A binder for this archaeal PUA domain-containing protein faces a problem of mixed chemistry. The site is built from strands and loops in which exposed backbone groups and charged side chains lie beside small hydrophobic patches. The binder must cover the nonpolar surface while offering new partners to the polar groups that it shields from water.

The target sequence is: MSNSPDHLRKIRSIADYQLRRGAGEALFPKGVTVDLSPTTKRIRFISLNGELLATLKPTNSLFALTLAGASRLLKEFKPVTLRVIINKDVEEVIRHGNNVFSKHVISADNEIRPLDEVLVVNSGDTLLAVGRAILTGEEMLAFKRGIAVKIRRGVDGGNHE

The starting binder, a nanobody, is: QVQLQESGGGLVQPGGSLRLSCAASGFTFDDAFLRWYRQAPGEEREFVAFINSSSGSTNYADSVKGRFTISRDNGKNTLYLQMNSLKPEDTAVYFCVATLDVFSESWGQGTQVTVSS

Folding the sequences together gives this model.
């Protein structure tokens, strides 16, 4: 029952609502596998050909993206959609999973809201990390202090608890 | 503490068989996203096989389809990879990989499989 058509429609709908219209098809193409928790019977893991794309959090029914899932969104949406663009001088530390501060943000999607999953990129639109917005896209550009994005995973490592 | 311990590797002739095991502890095995990867010398890690925790359905890399079978025993907290019709191209270190969420990815130490005449 893990691959029913209803599951694909549901996860795509959640992604469209959570992220942007069109994100569901981009993130979850036909052929993804949906894993349910054997304990709760709720959707938990979504993967494609064995590669994990996202997890669905049981507490709030929202996705947390892997780097693979983030990469799929990067390819589908043009800049600046879902992006937080950082300056070159912090690129290396962000790649290793350090948080993004407002002063490091040079551009951002104005439609970003707190708790959104965001793609952290350099000016060449290369993915550096995936994380969760603390500020809106406008606040990231307006504020000179504080954390703008809490990084979940950088492309060169870095785990956050 | 999450622990994954692979075993069952070794030297085998082309056409032979091996069964790899991955003993797991320190997490809820039934809820984990489980799969096998491999890495040949000088190459990137390569996906091998995946087993869905809820349905038991499987997915394989094209290079191993029809020859390898992934399975799990939830009673023993063990993931298996049955490898038949082995080829020199299958020579690699094989890793068991478990993910509980996007930040809780754990890799075993690996077990060497060498296929040569």
């Amino acid at each position: 029952m893990s691959n029913s058509p209803d599951h694909l429609r549901k996860i795509r709908s959640i992604a469209d609502y959570q992220l942007r219209r069109g994100a569901g098809e981009a993130l979850f193409p036909k052929g993804v596998t949906v894993d349910l928790s054997p304990t709760t019977k709720r959707i938990r893991f979504i993967s494609l050909n064995g590669e994990l794309l996202a997890t669905l959090k049981p507490t709030n029914s929202l996705f947390a993206l892997t780097l693979a899932g983030a990469s799929r969104l990067l390819k589908e949406f043009k800049p600046v959609t879902l992006r937080v663009i950082i300056n070159k001088d912090v690129e290396e530390v962000i790649r290793h999973g350090n948080n993004v501060f407002s002063k490091h943000v040079i551009s951002a999607d104005n439609e970003i809201r707190p708790l959104d999953e965001v793609l952290v990129v350099n000016s060449g639109d290369t993915l550096l990390a995936v994380g969760r917005a603390i500020l809106t896209g406008e606040e990231m550009l307006a504020f000179k202090r504080g954390i703008a994005v809490k990084i979940r995973r950088g492309v060169d490592g870095g785990n956050h608890e | 503490q999450v622990q994954l311990q692979e075993s069952g590797g070794g030297l085998v002739q082309p056409g032979g068989s091996l069964r790899l095991s991955c003993a797991a502890s320190g997490f809820t095995f039934d809820d984990a996203f489980l799969r096998w990867y491999r890495q040949a010398p000088g190459e990137e890690r390569e996906f091998v096989a995946f087993i869905n925790s809820s349905s038991g359905s499987t997915n394989y890399a094209d290079s191993v389809k029809g020859r390898f079978t992934i399975s799990r025993d939830n009673g023993k907290n063990t993931l298996y990879l049955q490898m038949n019709s082995l080829k020199p191209e299958d020579t690699a270190v094989y890793f068991c990989v478990a993910t509980l969420d996007v930040f809780s990815e754990s890799w075993g130490q690996g077990t060497q499989v060498t296929v040569s005449s």

Residues are numbered sequentially along each chain, not by an antibody scheme. All structures and binding effects here are computed, and none is measured in the laboratory.

In the starting model, all three binding loops reach the target. Phe33 in CDR1 rests against target Phe45, Ser47, Gly50 and Leu52. CDR2 hydrogen-bonds to target Ser2 and the strand from Val34 to Leu36, while Val102 in CDR3 sits among target Thr55, Ala64, Thr66 and Arg152. Each round swaps binder residues in the running best, initially this design.

## Round 1: Positions 52 and 53

The CDR2 swaps Asn52Leu and Ser53Arg are together predicted to be harmful. Both original residues hydrogen-bond to target Asp35, and Asn52 also bonds to target Ser2 and the Val34 backbone. A leucine side chain cannot make such bonds, which may matter in this setting, but the variant has no reliable pose to confirm it.

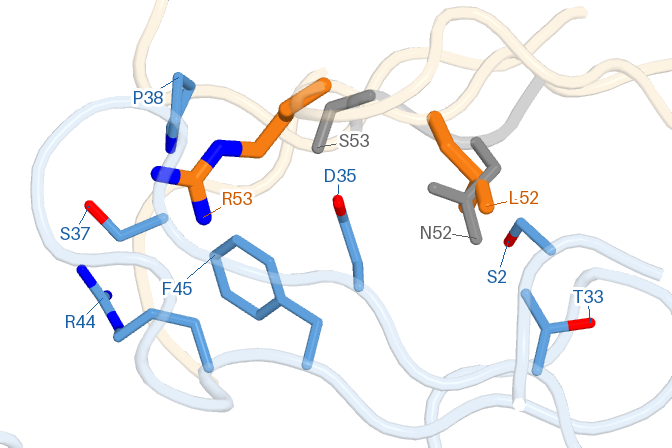
Asn52Leu and Ser53Arg near target Asp35 and Phe45, with old side chains gray, new ones orange and target residues blue. Each close-up shows one of several predicted models, with close polar atoms joined by dashes; the text counts only contacts that most of the models share.

## Round 2: Across the three loops

Combining Asp31Asn, Phe33Tyr, Ser53Asp and Phe103Met is computed to be unfavorable. Ser53Asp puts a negative charge where serine bonds to target Asp35, so repulsion is plausible. The new contacts are uncertain, however, and no single swap can be blamed.

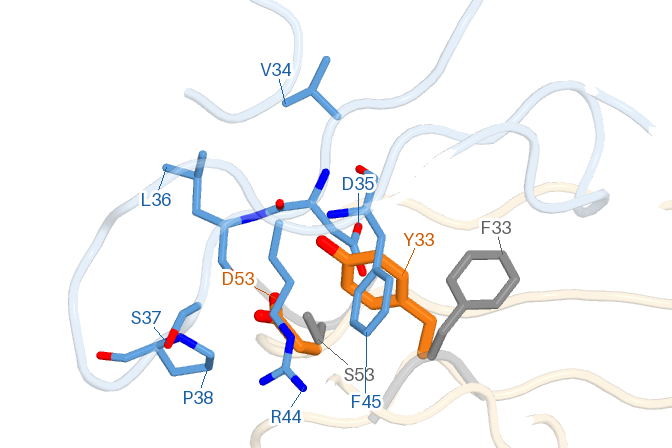
Phe33Tyr and Ser53Asp, overlaid on the earlier pose, near target Asp35 and Phe45.

## Round 3: CDR1 and CDR2

Asp30Glu, Phe33Ser, Ser55Gly and Ser57Arg are predicted to be damaging as a set. They remove the ring that meets target Phe45 and Leu52, along with the serine that bonds to target Ser2. Lost hydrophobic cover is a possible cause, although the variant cannot be placed with confidence.

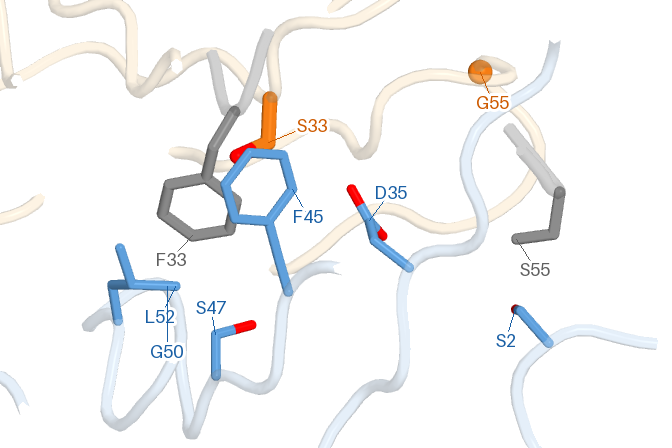
Phe33Ser and Ser55Gly, overlaid on the earlier pose, near target Ser2, Phe45 and Leu52.

## Round 4: Larger residues in CDR3

The prediction for Arg35Ser, Ser53Lys, Leu100Tyr and Phe103Trp is unfavorable. In the running best, the Leu100 backbone bonds to target Arg44, and Phe103 lies against target Arg152. Bigger side chains might disturb this arrangement, but no dependable structure shows whether they do.

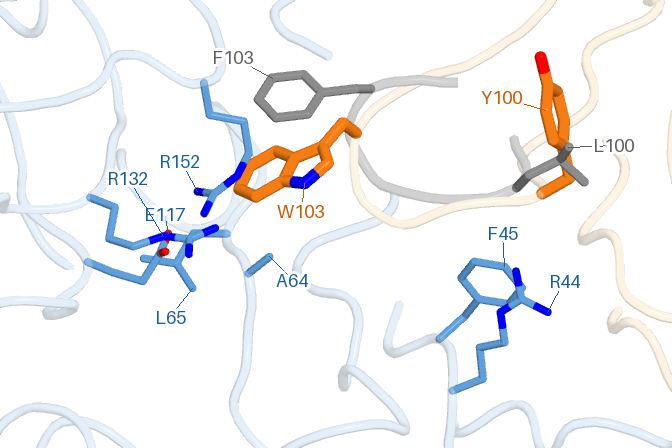
Leu100Tyr and Phe103Trp, overlaid on the earlier pose, near target Arg44 and Arg152.

## Round 5: Two hydrophobic swaps

Phe33Val with Val102Ile is predicted to be harmful. Both swaps preserve nonpolar character but alter shape: position 33 loses reach toward target Phe45, while position 102 gains a carbon beside target Thr55 and Ala64. Poorer fit at either site is only an inference, since the binding mode is unresolved.

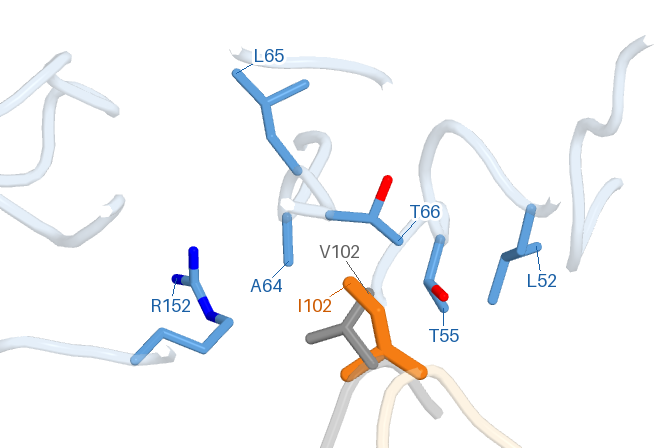
Val102Ile among target Thr55, Ala64, Thr66 and Arg152.

## Round 6: Redistributing aromatic rings

Asp31Trp, Phe33Ile, Asn52Tyr and Leu100Gln are computed to be unfavorable. Bulky rings replace Asp31, which only grazes the target, and Asn52, which bonds to target Asp35, while the ring at position 33 disappears. Without a trustworthy pose, the contacts cannot explain the result.

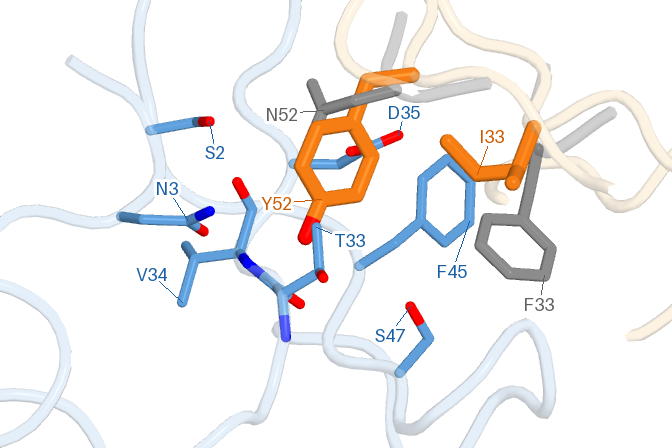
Asn52Tyr and Phe33Ile, overlaid on the earlier pose, near target Asp35 and Phe45.

## Round 7: Histidines in CDR2

Together, Phe33Val, Arg35Thr, Asn52His and Ser54His are predicted to be damaging. The histidines replace small residues that bond to the backbone of target Val34 and Leu36, and their own placement is uncertain. Every variant lacking binder Phe33 has fallen behind, which suggests that its ring matters, though it is never swapped alone.

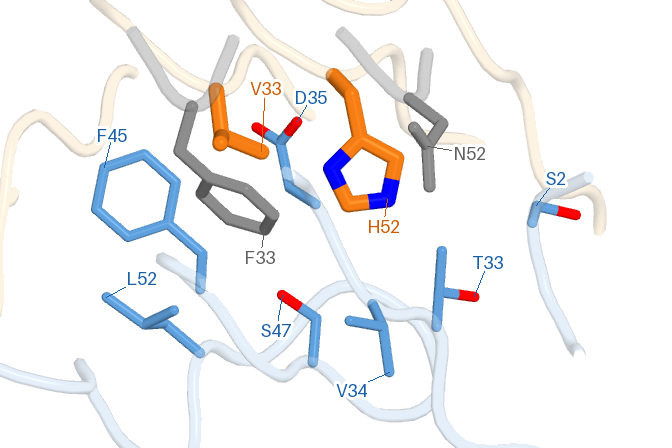
Asn52His and Phe33Val near target Val34, Asp35 and Phe45.

## Round 8: Relocating a negative charge

Asp30Ser with Phe103Asp is predicted to be helpful, and the variant becomes the running best. Position 30 brushes target Pro38 both before and after. Asp103 keeps the contact with target Arg152 but now presents a carboxylate to that positive side chain. Charge complementarity may contribute, although no salt bridge is modelled there. Elsewhere, binder Asp31 and Asp101 gain hydrogen bonds to target Thr39 and Thr55, respectively.

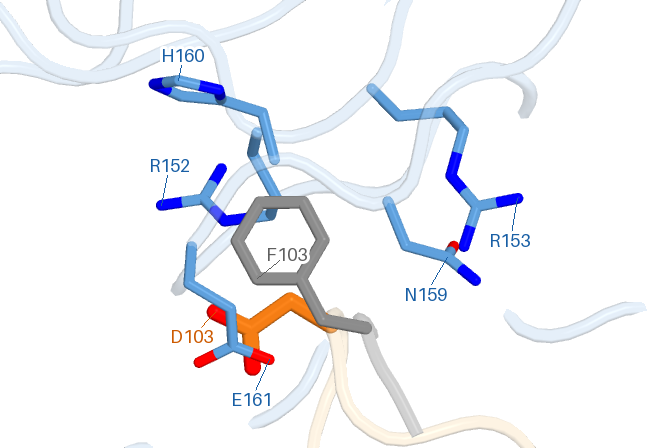
Phe103Asp near target Arg152, Arg153 and Glu161.

## Round 9: Positions 52 and 101

Asn52Phe and Asp101Glu are computed to be strongly unfavorable. Phenylalanine cannot reproduce the asparagine's bonds to target Val34 and Asp35, and glutamate lengthens the residue that bonds to target Thr55. Either could spoil the fit, but the model gives no secure placement.

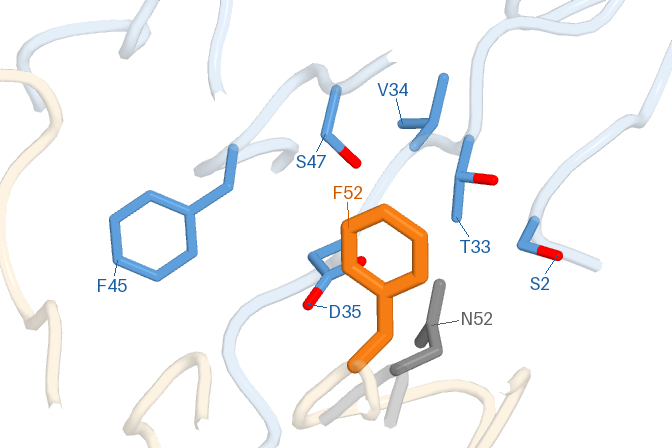
Asn52Phe, overlaid on the earlier pose, near target Thr33, Val34 and Asp35.

## Round 10: A proline in CDR2

The set Ser30Thr, Asn52Leu, Ser54Pro and Asn59Asp is predicted to be very harmful. In the running best, Ser54 bonds to the backbone of target Leu36, and Asn59 touches target Asn49. Proline restricts the loop and has no amide hydrogen to donate, so it may hinder pairing with the target strand. The new geometry remains undetermined.

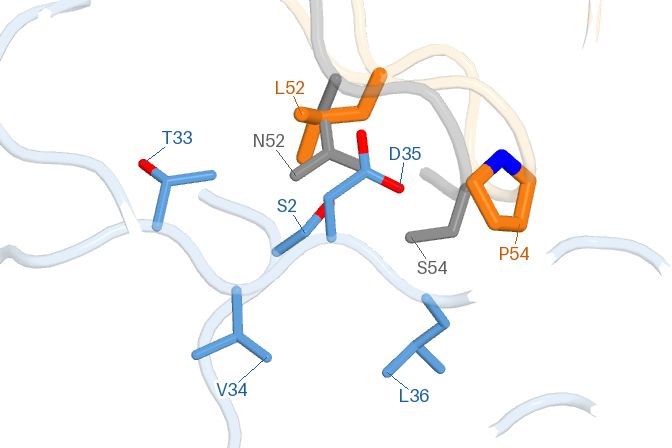
Asn52Leu and Ser54Pro beside target Thr33 through Leu36.

## Round 11: Position 52 and CDR3

Asn52Tyr, Asp101Leu, Val102Gly and Asp103Phe are predicted to be severely damaging. CDR3 loses the acidic residues that meet target Thr55 and Arg152, as well as the valine between them. No credible pose emerges, but giving up polar contacts and packing together is a reasonable explanation.

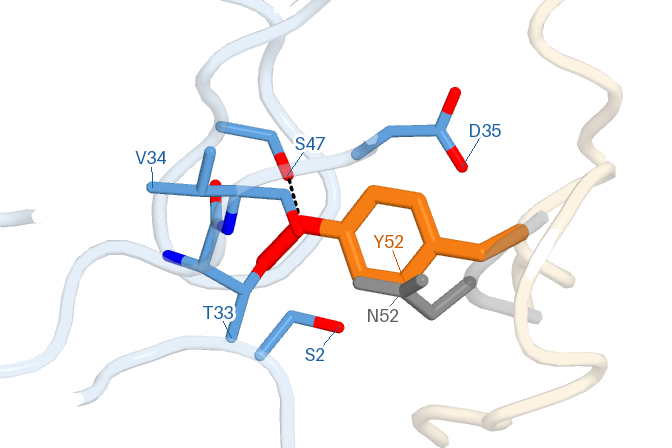
Asn52Tyr near target Ser2, Thr33 and Asp35.

## Round 12: A glycine in CDR2

Phe29Ile, Asn52Leu, Ser54Gly and Thr99Ser are computed to be favorable, and all are carried forward. Leu52 trades hydrogen bonds for packing against target Thr33 and Asp35. Gly54 gives up the serine's packing against target Leu36 and uses its own backbone to bond to target Asp35 and the Leu36 backbone. Position 29 still makes no lasting contact, and Ser99 meets target Leu52 more lightly than threonine does.

Binder Arg35 gains a bond to the backbone of target Gly50, while binder Asp31 exchanges bonds to target Ser37 and Thr39 for one to target Arg44. Because Asn52Leu also appears in the unfavorable rounds 1 and 10, its value may depend on its neighbors, perhaps on glycine's flexibility.

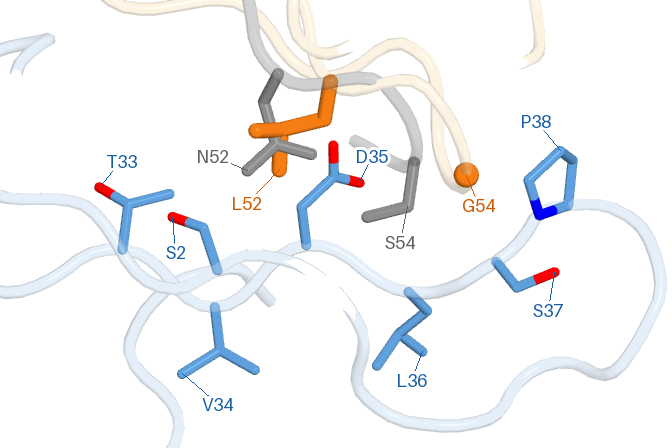
Asn52Leu and Ser54Gly beside target Thr33, Asp35 and Leu36.

## Round 13: Positions 53 and 104

Ser53Arg with Ser104Asn is predicted to be advantageous, and both swaps join the running best. Arg53 keeps the backbone bond to target Asp35 and replaces serine's other bonds with packing against target Asp35, Pro38 and Phe45. Its long side chain can cover nonpolar surface while bringing positive charge near an acid. Binder Asp101 also gains a salt bridge to target Arg44, which loses its bond to binder Asp31.

Position 104 makes no steady contact in either form, so arginine is the likelier contributor, though it is not tested alone. The binder now carries both swaps from round 1, a sign that their effect depends on context.

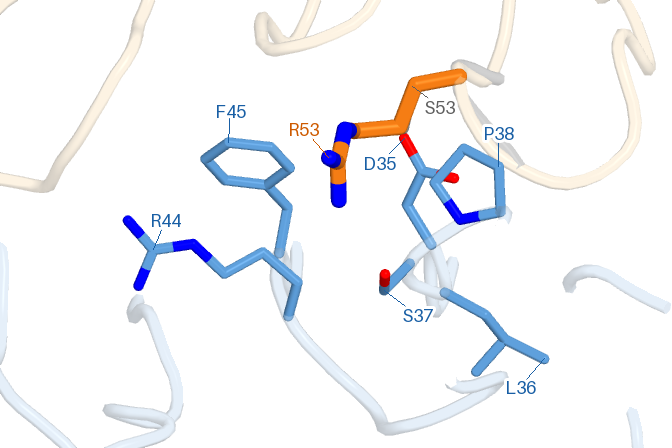
Ser53Arg near target Asp35, Pro38 and Phe45.

## Round 14: Adjacent pairs in two loops

Leu52Gln, Arg53Ile, Val102Leu and Asp103Asn are computed to be highly unfavorable. Gln52 adds a bond to target Ser2, Ile53 packs broadly, and Asn103 bonds to the backbone of target Leu65. Leu102, however, loses the valine's seat among target Ala54, Thr55, Ala64, Leu65, Thr66 and Arg152. Bonds from binder Leu100 to target Arg44 and from binder Asp101 to target Thr55 also vanish. Leucine may fit this site poorly and unsettle CDR3.

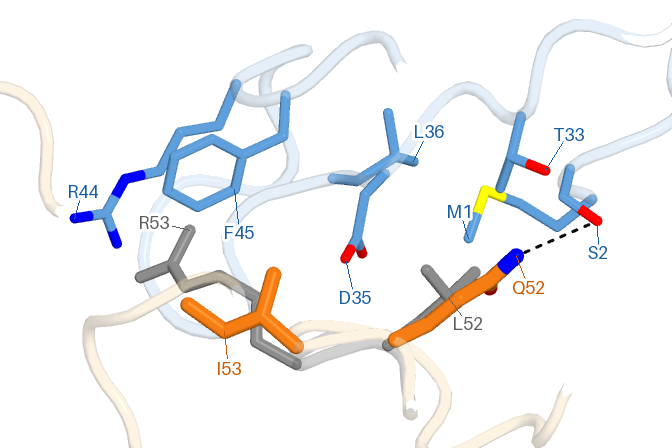
Arg53Ile and Leu52Gln near target Ser2, Asp35 and Phe45.

## Round 15: Hydroxyl groups in CDR2

Leu52Thr, Arg53Ser, Gly54Ser and Asp103Gly are predicted to be very damaging. The serines hydrogen-bond to target Asp35 and Leu36, but these CDR2 positions stop packing against target Thr33, Pro38 and Phe45. Gly103 scarcely reaches target Arg152. Binder Asp101 loses its salt bridge to target Arg44, and binder Arg35 its bond to target Gly50. The added hydrogen bonds apparently cannot compensate, perhaps because they merely replace bonds to water.

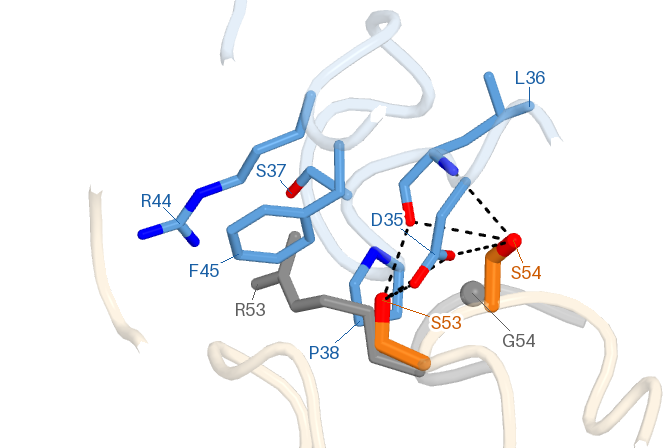
Arg53Ser and Gly54Ser near target Asp35, Leu36 and Pro38.

## Round 16: Positions 53 and 102

The pair Arg53Ser and Val102Gly is predicted to be markedly harmful. Ser53 bonds to target Asp35, and the Gly102 backbone bonds to target Thr55, which loses its bond to binder Asp101. Neither small residue replaces the packing of its predecessor, so lost surface coverage is a likely cause.

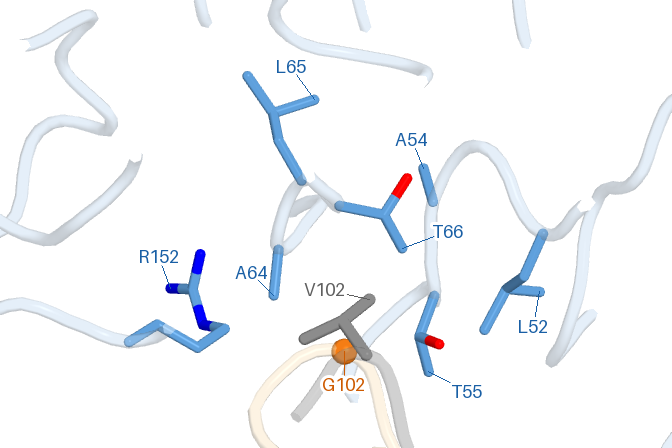
Val102Gly among target Thr55, Ala64, Leu65 and Arg152.

## Round 17: Positions 53 and 54

Arg53Trp with Gly54Ser is computed to be strongly unfavorable. Trp53 lies against target Ser37 and Pro38 but lacks arginine's contacts with target Asp35 and Phe45. Ser54 bonds to target Asp35 and touches target Leu36, yet glycine's backbone pairing with that leucine is gone. Bulk alone seems insufficient when the loop's backbone bonds are disturbed.

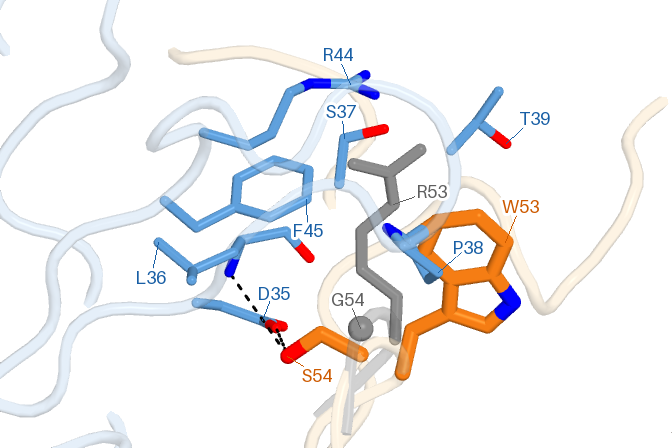
Arg53Trp and Gly54Ser near target Asp35, Leu36, Ser37 and Pro38.

## What the target asks of a binder

The overall best is the design from round 13: QVQLQESGGGLVQPGGSLRLSCAASGFTISDAFLRWYRQAPGEEREFVAFILRGSGSTNYADSVKGRFTISRDNGKNTLYLQMNSLKPEDTAVYFCVASLDVDNESWGQGTQVTVSS

It carries Phe29Ile, Asp30Ser, Asn52Leu, Ser53Arg, Ser54Gly, Thr99Ser, Phe103Asp and Ser104Asn. It is computed to be far more favorable than the start, and its interface is modelled with confidence.

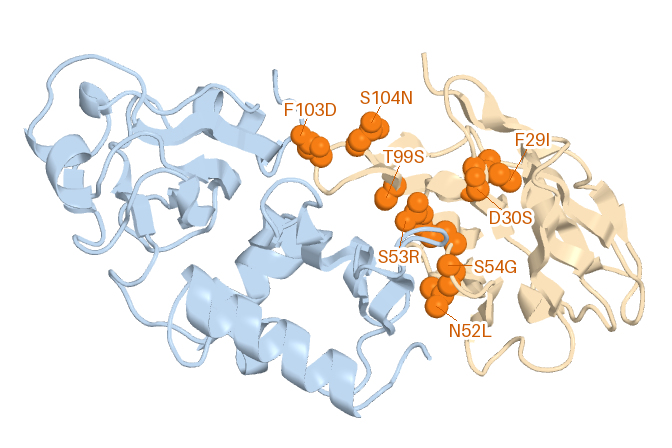
The final complex, with the target pale blue, the binder pale orange and side chains that differ from the start as orange spheres.

The predictions favor a CDR2 that bonds to target Asp35 and Leu36 through its backbone while its side chains cover the nearby surface. Here that means nonpolar Leu52, long and positive Arg53, and flexible Gly54. In CDR3, they favor compact, hydrophobic Val102 between two acids: Asp101 forms salt bridges with target Arg44 and Lys57 and bonds to target Thr55, while Asp103 lies against target Arg152. Binder Phe33 supplies an aromatic ring against target Phe45, Phe47 and Phe50 of the binder add packing, and its Arg35 and Tyr37 bond to the backbone of target Gly50.

Because every round combines swaps, these preferences are inferred from combinations. Within that limit, the predictions argue against replacing binder Phe33, placing aromatic rings at 52 or 53, putting proline at 54, enlarging or removing the side chain at 102, and trading established packing for extra hydroxyl hydrogen bonds.